# Mutating a nanobody against ribonuclease VapC

The target is ribonuclease VapC from Actinomycetota, possibly a single domain of it.

Target sequence: MAVVVLDSSVLIALLNTSDSHHKACKRFVENSNQSFKISVITLTEVLISPMREGAVVTRRIISALEKRFPDRVAVDEEIAMAAAKIRAHSNLVMPDSIISATALVHSATLVTCDATLAKKHPGAELIR

Starting nanobody, numbered sequentially along the chain: QVQLQESGGGSVQAGGSLKLSCAASGRNFIIYEMGWFRQAPGQDREFVATIAPYDIIKYADSVKGRFTISRDNAKNTGYLQMNSLKPEDTAVYYCAARVFNSVTRGPLKDYWGQGTQVTVSS

This is the structural model for those sequences.
């Protein structure tokens, strides 16, 4: 069973039915027999907007993410050092560097809706 | 389809050195990650080393400081320099590669070599 890391663009698309990538991301996740991981940094990114809206929305989204994507990856020293190397050579912004590092350290495929991240992370799968 | 061919195995006395090579061949592929694994008789296959994009390298604790993984992307070839060899390093060494199609991209696929014997005598 292949291991996949999803970035925040995929999760945001799944959570918002009006997102242009919603159907494609839903189809990918529902039809996949893959093991999904997300970085704790992805939780940070996904939760900013709900926290601006209020506690009720935030609790609903936290609950949905826990049910659907329970496998969370902390940013430990190994991932932090890999992320620094990735940022230094690729000029990815820090959250993307951490997510890219998470995928590399776990030998996982990175799946994203973000074309820039997919271009800079070799072997990334871009959901269009 | 990608094929991996190991070379450089053989017999050596303890304290000696060997350099393994792994040449990848095929069409329309880009190597994402190359690695070395080994299997001693009666043991499970164990991780030795990997090299990923941006030269992110991992080693098993048992080989750290003695083995060096490298690659030449232009030749689609990976290497494992093994120094200060011990009898415990005796095993069949397997090259592994995770690749993606350079045209279609698609998901990563794993390929394995047939293995090369390394024997370290005391």
């Amino acid at each position: 069973m292949a291991v996949v890391v999803l970035d925040s663009s995929v999760l945001i698309a799944l959570l918002n039915t009006s997102d242009s990538h919603h159907k494609a991301c839903k189809r990918f996740v529902e039809n996949s027999n893959q093991s999904f991981k997300i970085s704790v940094i992805t939780l940070t990114e996904v939760l900013i907007s709900p926290m601006r809206e209020g506690a009720v929305v935030t609790r609903r989204i936290i609950s949905a993410l826990e049910k659907r994507f329970p496998d969370r990856v902390a940013v430990d020293e190994e991932i932090a050092m890999a992320a620094a190397k990735i940022r230094a050579h690729s000029n990815l912004v820090m959250p993307d560097s951490i997510i890219s590092a998470t995928a590399l350290v776990h030998s996982a495929t990175l799946v994203t809706c973000d074309a820039t991240l997919a271009k800079k992370h070799p072997g990334a799968e871009l959901i269009r | 389809q990608v094929q991996l061919q190991e070379s450089g195995g053989g017999s050596v006395q303890a304290g000696g050195s060997l350099k393994l090579s792994c040449a990848a061949s095929g069409r329309n592929f880009i190597i994402y990650e190359m690695g070395w694994f080994r299997q001693a008789p009666g043991q499970d296959r164990e991780f030795v080393a990997t090299i990923a994009p941006y030269d992110i390298i991992k080693y098993a604790d048992s080989v750290k400081g003695r083995f060096t993984i490298s690659r030449d992307n232009a030749k689609n070839t990976g290497y494992l320099q093994m120094n200060s060899l011990k009898p415990e390093d005796t095993a069949v060494y397997y090259c592994a590669a995770r690749v993606f199609n350079s045209v279609t991209r698609g998901p990563l696929k794993d390929y394995w070599g047939q293995g090369t014997q390394v024997t370290v005598s005391s």

All structures here are predicted, and each binding outcome is computed from the modelled interface rather than measured.

## Tyrosine 32 to tryptophan

The mutant underperforms the starting sequence in silico. In CDR1, Tyr32 packs against target Leu104 and Pro122 and hydrogen-bonds to the backbone of target Ala108. Tryptophan is bulkier and lacks the hydroxyl, so it may fit poorly, but the complex is too uncertain to show this.

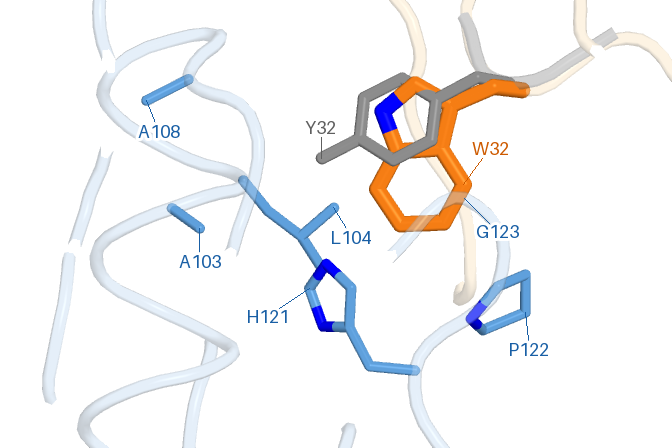
Tyrosine 32 to tryptophan near target Leu104, Ala108 and Pro122, with the old side chain gray, the new one orange and target residues blue. In every panel, a dashed line is a polar contact in that particular model; the description keeps to bonds found in a majority of the models.

## Tyrosine 32 to lysine

Predicted affinity is lower with lysine, and no reliable binding mode emerges. A flexible, charged side chain is plausibly a poor partner for the nonpolar Leu104 and Pro122 of the target. Tyr32 stays.

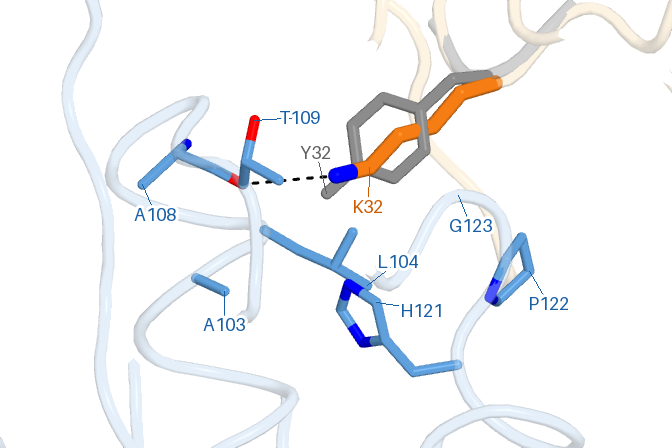
Tyrosine 32 to lysine, with target Leu104, Ala108 and Pro122.

## Leucine 108 to histidine

This CDR3 mutant scores above the parent sequence and replaces it. Leu108 only packs against Thr109, on a target strand. Histidine keeps that packing, reaches target Gly123, and hydrogen-bonds to Thr109 and the Gly123 backbone. A ring with polar nitrogens seems to suit these partners better than a hydrocarbon does. Elsewhere, binder Tyr54 gains a backbone hydrogen bond to target Lys85, while binder Ile56 loses touch with target Ile86.

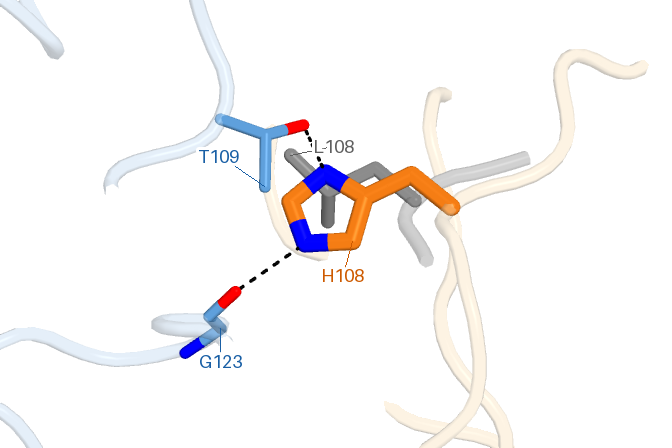
Leucine 108 to histidine beside target Thr109 and Gly123.

## Isoleucine 56 to leucine

Predicted affinity is much lower. Ile56, in CDR2, rests against Ala82 and Leu104 on the target's helices, whereas the leucine mutant cannot be placed with confidence. Since the two residues are isomers, the position of the branch may matter more than hydrophobicity alone.

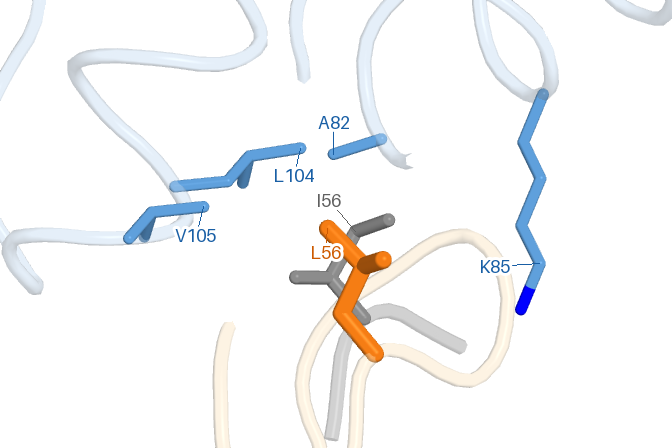
Isoleucine 56 to leucine, with target Ala82, Lys85, Leu104 and Val105.

## Tyrosine 32 to isoleucine, proline 53 to valine and proline 107 to isoleucine

The triple mutant far outperforms the parent sequence in silico, and all three mutations carry forward. Ile32 keeps the tyrosine's packing on target Pro122 and Gly123, but gives up Leu104 and the hydrogen bonds to His121 and the Ala108 backbone. Val53, in CDR2, covers target Leu104 and Pro122 as proline does. In CDR3, Pro107 has no stable partner, while Ile107 packs against target Phe28, Gln34 and Thr109.

Neighboring binder residues also engage: Arg105 forms a salt bridge with target Glu125, and the Gly106 backbone hydrogen-bonds to it. Binder Arg98 trades a hydrogen bond for packing on target Ser107, while the recently gained Tyr54 bond to Lys85 and His108 packing on Gly123 disappear. Better anchoring of CDR3 is a plausible explanation, but no single mutation can take the credit.

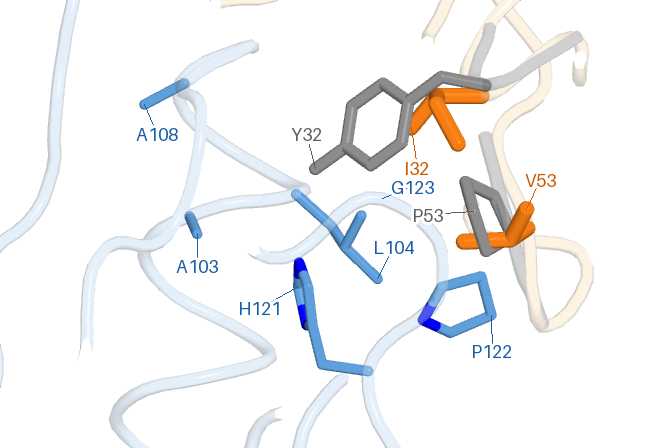
Tyrosine 32 to isoleucine and proline 53 to valine, near target Leu104, Pro122 and Gly123.

## Glycine 106 to serine

Serine scores far below the parent sequence. The backbone hydrogen bond from position 106 to target Glu125 is lost, as is the salt bridge from binder Arg105. Binder Tyr54 and Arg98 also lose some packing, though Lys58 gains a hydrogen bond to target Ser107. Glycine may permit a loop shape or close approach that a side chain hinders.

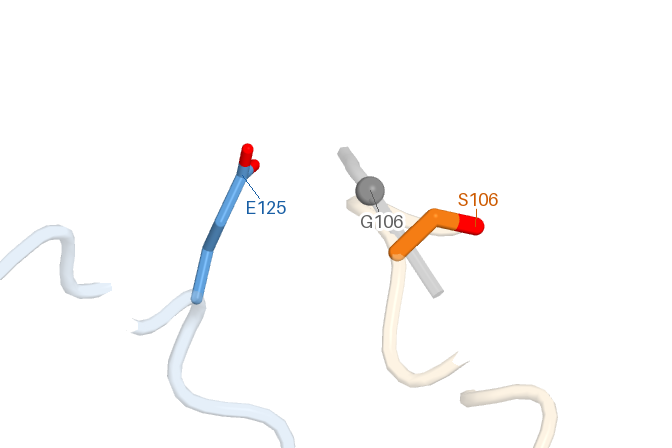
Glycine 106 to serine next to target Glu125.

## Tyrosine 54 to tryptophan, glycine 106 to phenylalanine and isoleucine 107 to glycine

Together these give a much lower predicted affinity. In CDR2, Trp54 keeps target Ile86 and Pro122 but exchanges His89, Ser90 and a hydrogen bond to the Lys120 backbone for packing on Leu92 and Leu104. Phe106 only grazes target Glu125. Gly107 takes over the backbone bond to that residue, but offers none of isoleucine's packing. The binder's Arg105 salt bridge and His108 backbone bond to target Thr109 also vanish, so the cause cannot be narrowed to one mutation.

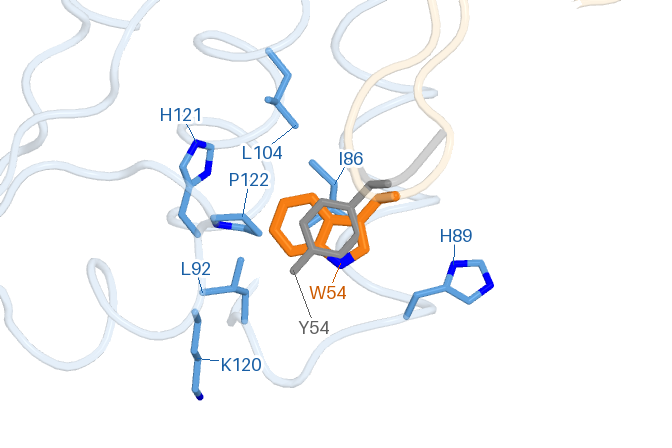
Tyrosine 54 to tryptophan among target Ile86, His89, Leu92, Leu104, Lys120 and Pro122.

## Arginine 98 to phenylalanine, phenylalanine 100 to tyrosine and arginine 105 to glycine

This CDR3 combination underperforms badly in silico and yields no dependable complex. In the parent sequence, Arg98 contacts target Ser107 and the Ala108 backbone, Phe100 lies on target Gly123, and Arg105 pairs with target Glu125. Removing both arginines could cost important polar contacts, but the effect of each mutation is unresolved.

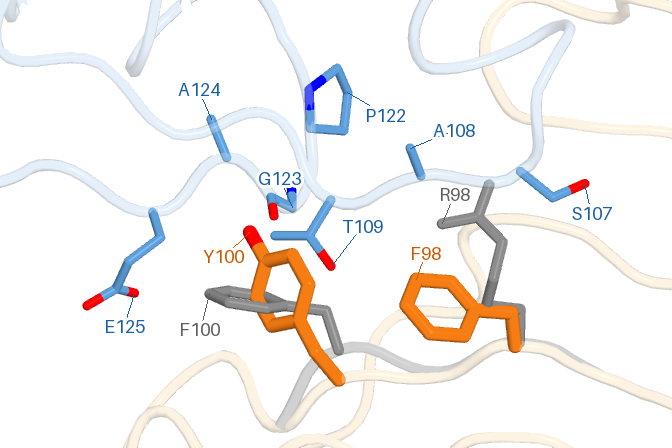
Arginine 98 to phenylalanine and phenylalanine 100 to tyrosine, laid onto the parent's pose near target Ser107, Ala108, Gly123 and Glu125.

## Arginine 105 to asparagine

Predicted affinity falls sharply. Short, neutral asparagine hardly reaches target Glu125, although binder Phe100 picks up packing on target Ala124. The salt bridge appears to be worth more than any repulsion between Arg105 and the target's nearby Arg128.

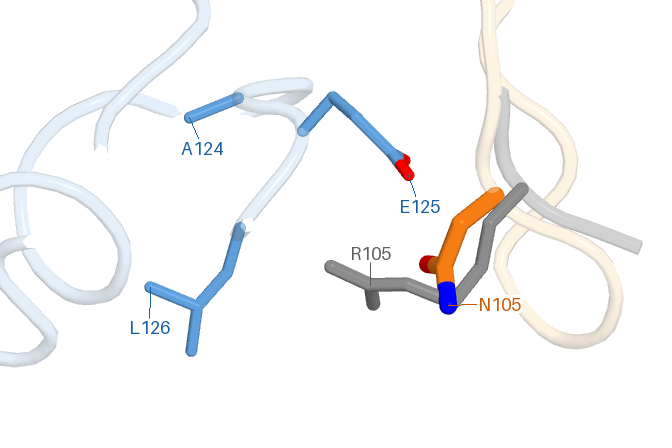
Arginine 105 to asparagine beside target Ala124, Glu125 and Leu126.

## Phenylalanine 100 to alanine

Alanine scores far below the parent sequence. It makes only marginal contact with target Gly123, and the binder's Arg105 salt bridge is lost, although Arg98 regains a hydrogen bond to the target's Ser107 backbone. Glycine leaves flat backbone exposed, and a ring covering it may help hold CDR3 in place.

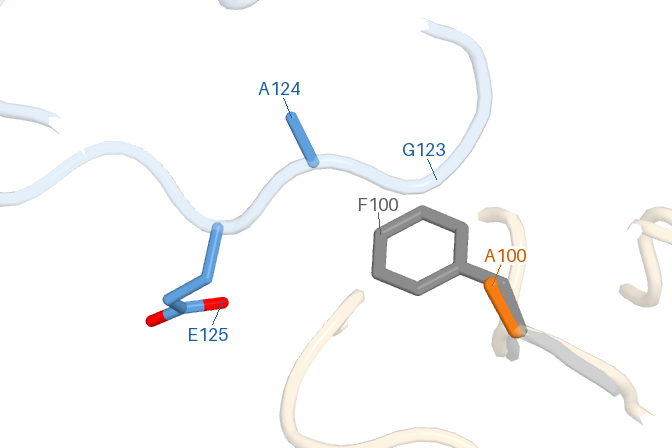
Phenylalanine 100 to alanine, with target Gly123, Ala124 and Glu125.

## Glutamate 33 to glutamine, arginine 105 to valine and glycine 106 to glutamine

The mutant underperforms by a wide margin in silico, with no trustworthy placement on the target. In the parent sequence, Glu33 of CDR1 hydrogen-bonds to target Ser107, while Arg105 and Gly106 hold target Glu125. Single mutations have already shown the last two positions to be sensitive, so this says little about Gln33 itself.

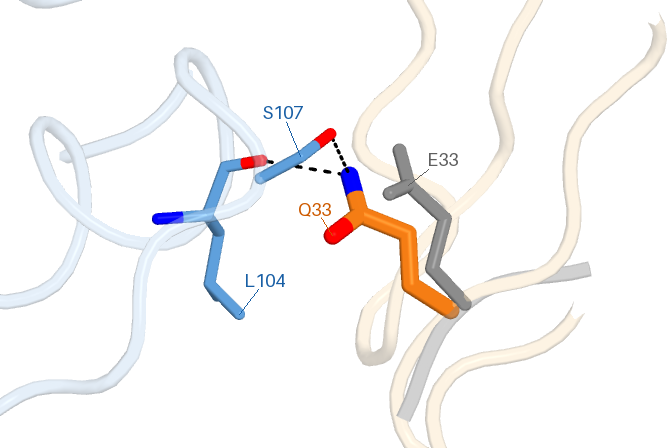
Glutamate 33 to glutamine near target Leu104 and Ser107.

## Phenylalanine 100 to histidine

Predicted affinity is lower. Histidine packs on target Gly123 just as phenylalanine does, so the contacts do not explain the difference. Its smaller, more polar ring may cover the surface less well.

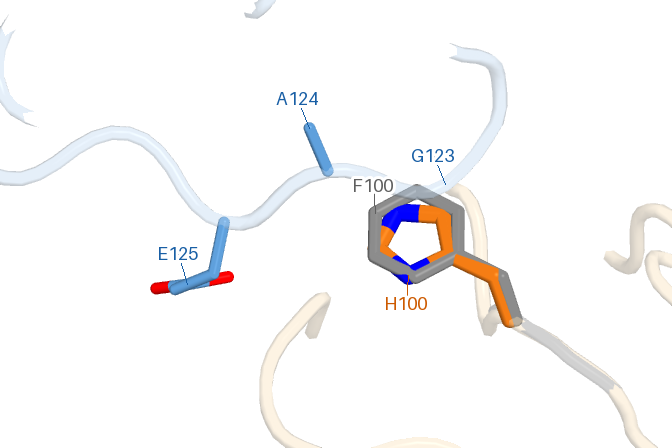
Phenylalanine 100 to histidine, with target Gly123, Ala124 and Glu125.

## Phenylalanine 100 to tyrosine

On its own, tyrosine outperforms phenylalanine in silico, and this mutant becomes the parent sequence. The ring still lies on target Gly123, and the residue now hydrogen-bonds to target Glu125, presumably through its hydroxyl. The earlier triple mutant containing Tyr100 therefore probably suffered from its arginine replacements.

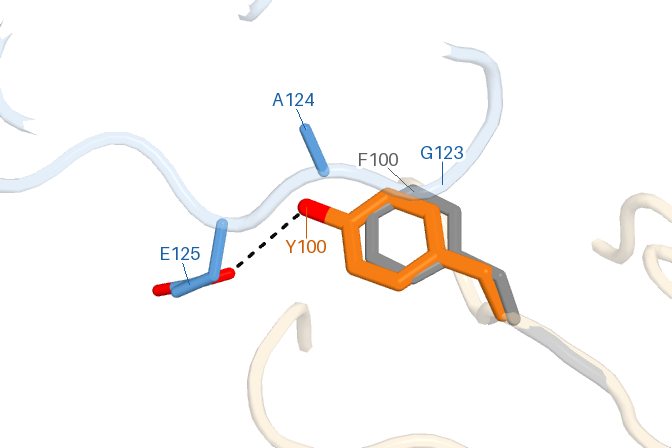
Phenylalanine 100 to tyrosine, with target Gly123, Ala124 and Glu125.

## Histidine 108 to leucine

Restoring leucine scores far below the parent sequence. Packing and a backbone hydrogen bond with target Thr109 survive, but the hydrogen bond to the target's Gly123 backbone does not. Histidine is thus favored in both backgrounds, likely because leucine's side chain cannot make that bond.

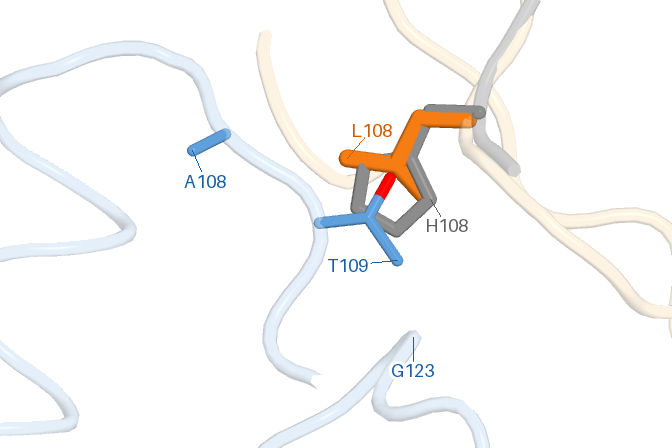
Histidine 108 to leucine near target Ala108, Thr109 and Gly123.

## Valine 53 to asparagine, arginine 98 to lysine and tyrosine 100 to histidine

Predicted affinity is far lower, and the binding mode is unresolved. Asparagine puts a polar group where Val53 meets target Leu104 and Pro122, lysine lacks the flat guanidinium of Arg98, which packs on target Ser107, and histidine removes the hydroxyl near target Glu125. Any of these may contribute, though only His100 has been tested alone.

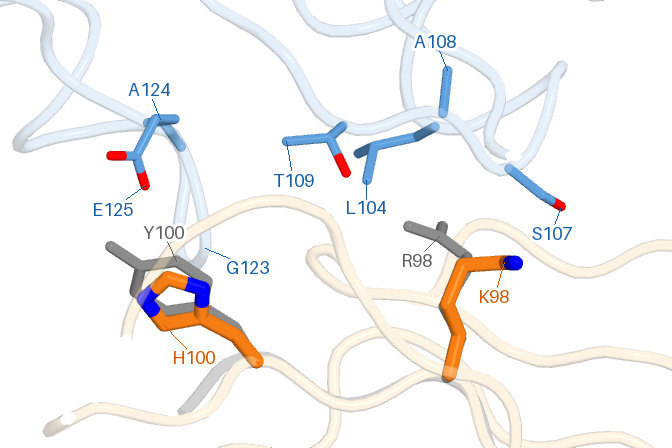
Arginine 98 to lysine and tyrosine 100 to histidine, near target Ser107, Gly123 and Glu125.

## Arginine 98 to isoleucine, tyrosine 100 to arginine and arginine 105 to asparagine

This mutant scores far below the parent sequence and has no convincing docked structure. It replaces the side chains contacting target Ser107, Gly123 and Glu125, including Arg105, which in the parent also hydrogen-bonds to the target's Leu126 backbone. Asn105 is costly alone, and an arginine at position 100 apparently does not compensate in this combination.

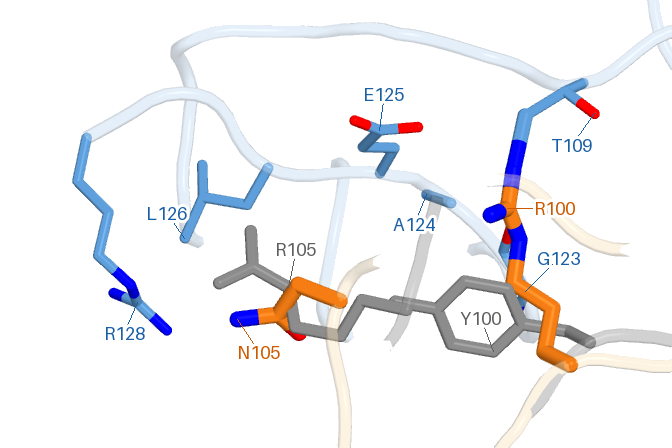
Tyrosine 100 to arginine and arginine 105 to asparagine, near target Gly123, Glu125, Leu126 and Arg128.

## Tyrosine 100 to arginine

The single mutant also underperforms heavily in silico. Arginine packs on target Gly123 but hydrogen-bonds to the target's Ala124 backbone instead of Glu125, and binder Arg105 loses its packing on that glutamate. Taken with the other mutants here, this suggests that a six-membered aromatic ring suits the site better than an extra positive charge.

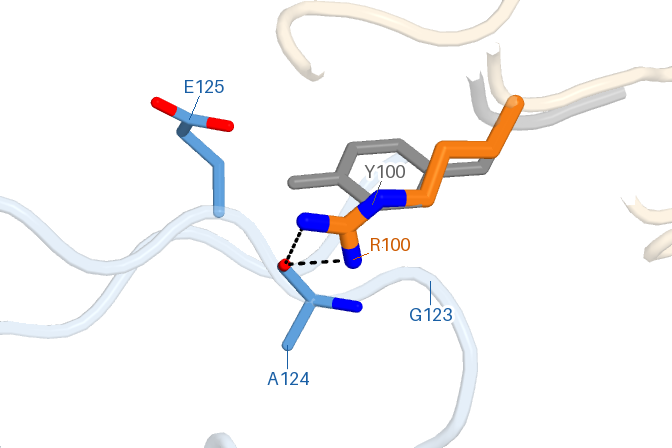
Tyrosine 100 to arginine, with target Gly123, Ala124 and Glu125.

## The resulting design and what VapC favors

The best design carries tyrosine 32 to isoleucine, proline 53 to valine, phenylalanine 100 to tyrosine, proline 107 to isoleucine and leucine 108 to histidine. Its interface is confidently modelled, and its predicted affinity is much higher than that of the starting nanobody.

Final sequence: QVQLQESGGGSVQAGGSLKLSCAASGRNFIIIEMGWFRQAPGQDREFVATIAVYDIIKYADSVKGRFTISRDNAKNTGYLQMNSLKPEDTAVYYCAARVYNSVTRGIHKDYWGQGTQVTVSS

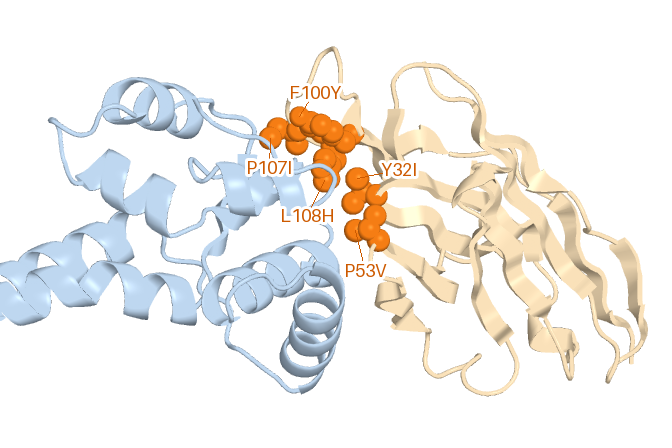
The final complex, with the target pale blue, the binder pale orange and side chains that differ from the start as orange spheres.

The predictions favor a CDR3 that grips the target's loop from Gly123 to Leu126. This takes tyrosine at binder position 100 for packing and hydrogen bonding, arginine at 105 for the Glu125 salt bridge, glycine at 106 for backbone contact, and histidine at 108 to link target Thr109 and Gly123.

Branched hydrophobic residues appear to suit the surrounding surfaces: binder Ile32 and Val53 around target Pro122, Ile56 on target Ala82, and Ile107 against target Ala2, Phe28, Gln34 and Thr109. Of these, Ile32, Val53 and Ile107 are supported only as a group. Binder Tyr54 covers target Ile86, His89 and Ser90, while binder Glu33 and Arg98 meet target Ser107, though none of these three is tested alone.

The predictions argue against tryptophan or lysine at binder position 32, leucine at 56 or 108, and alanine, histidine or arginine at 100. They also disfavor losing the long, charged side chain at 105 or adding a side chain at 106.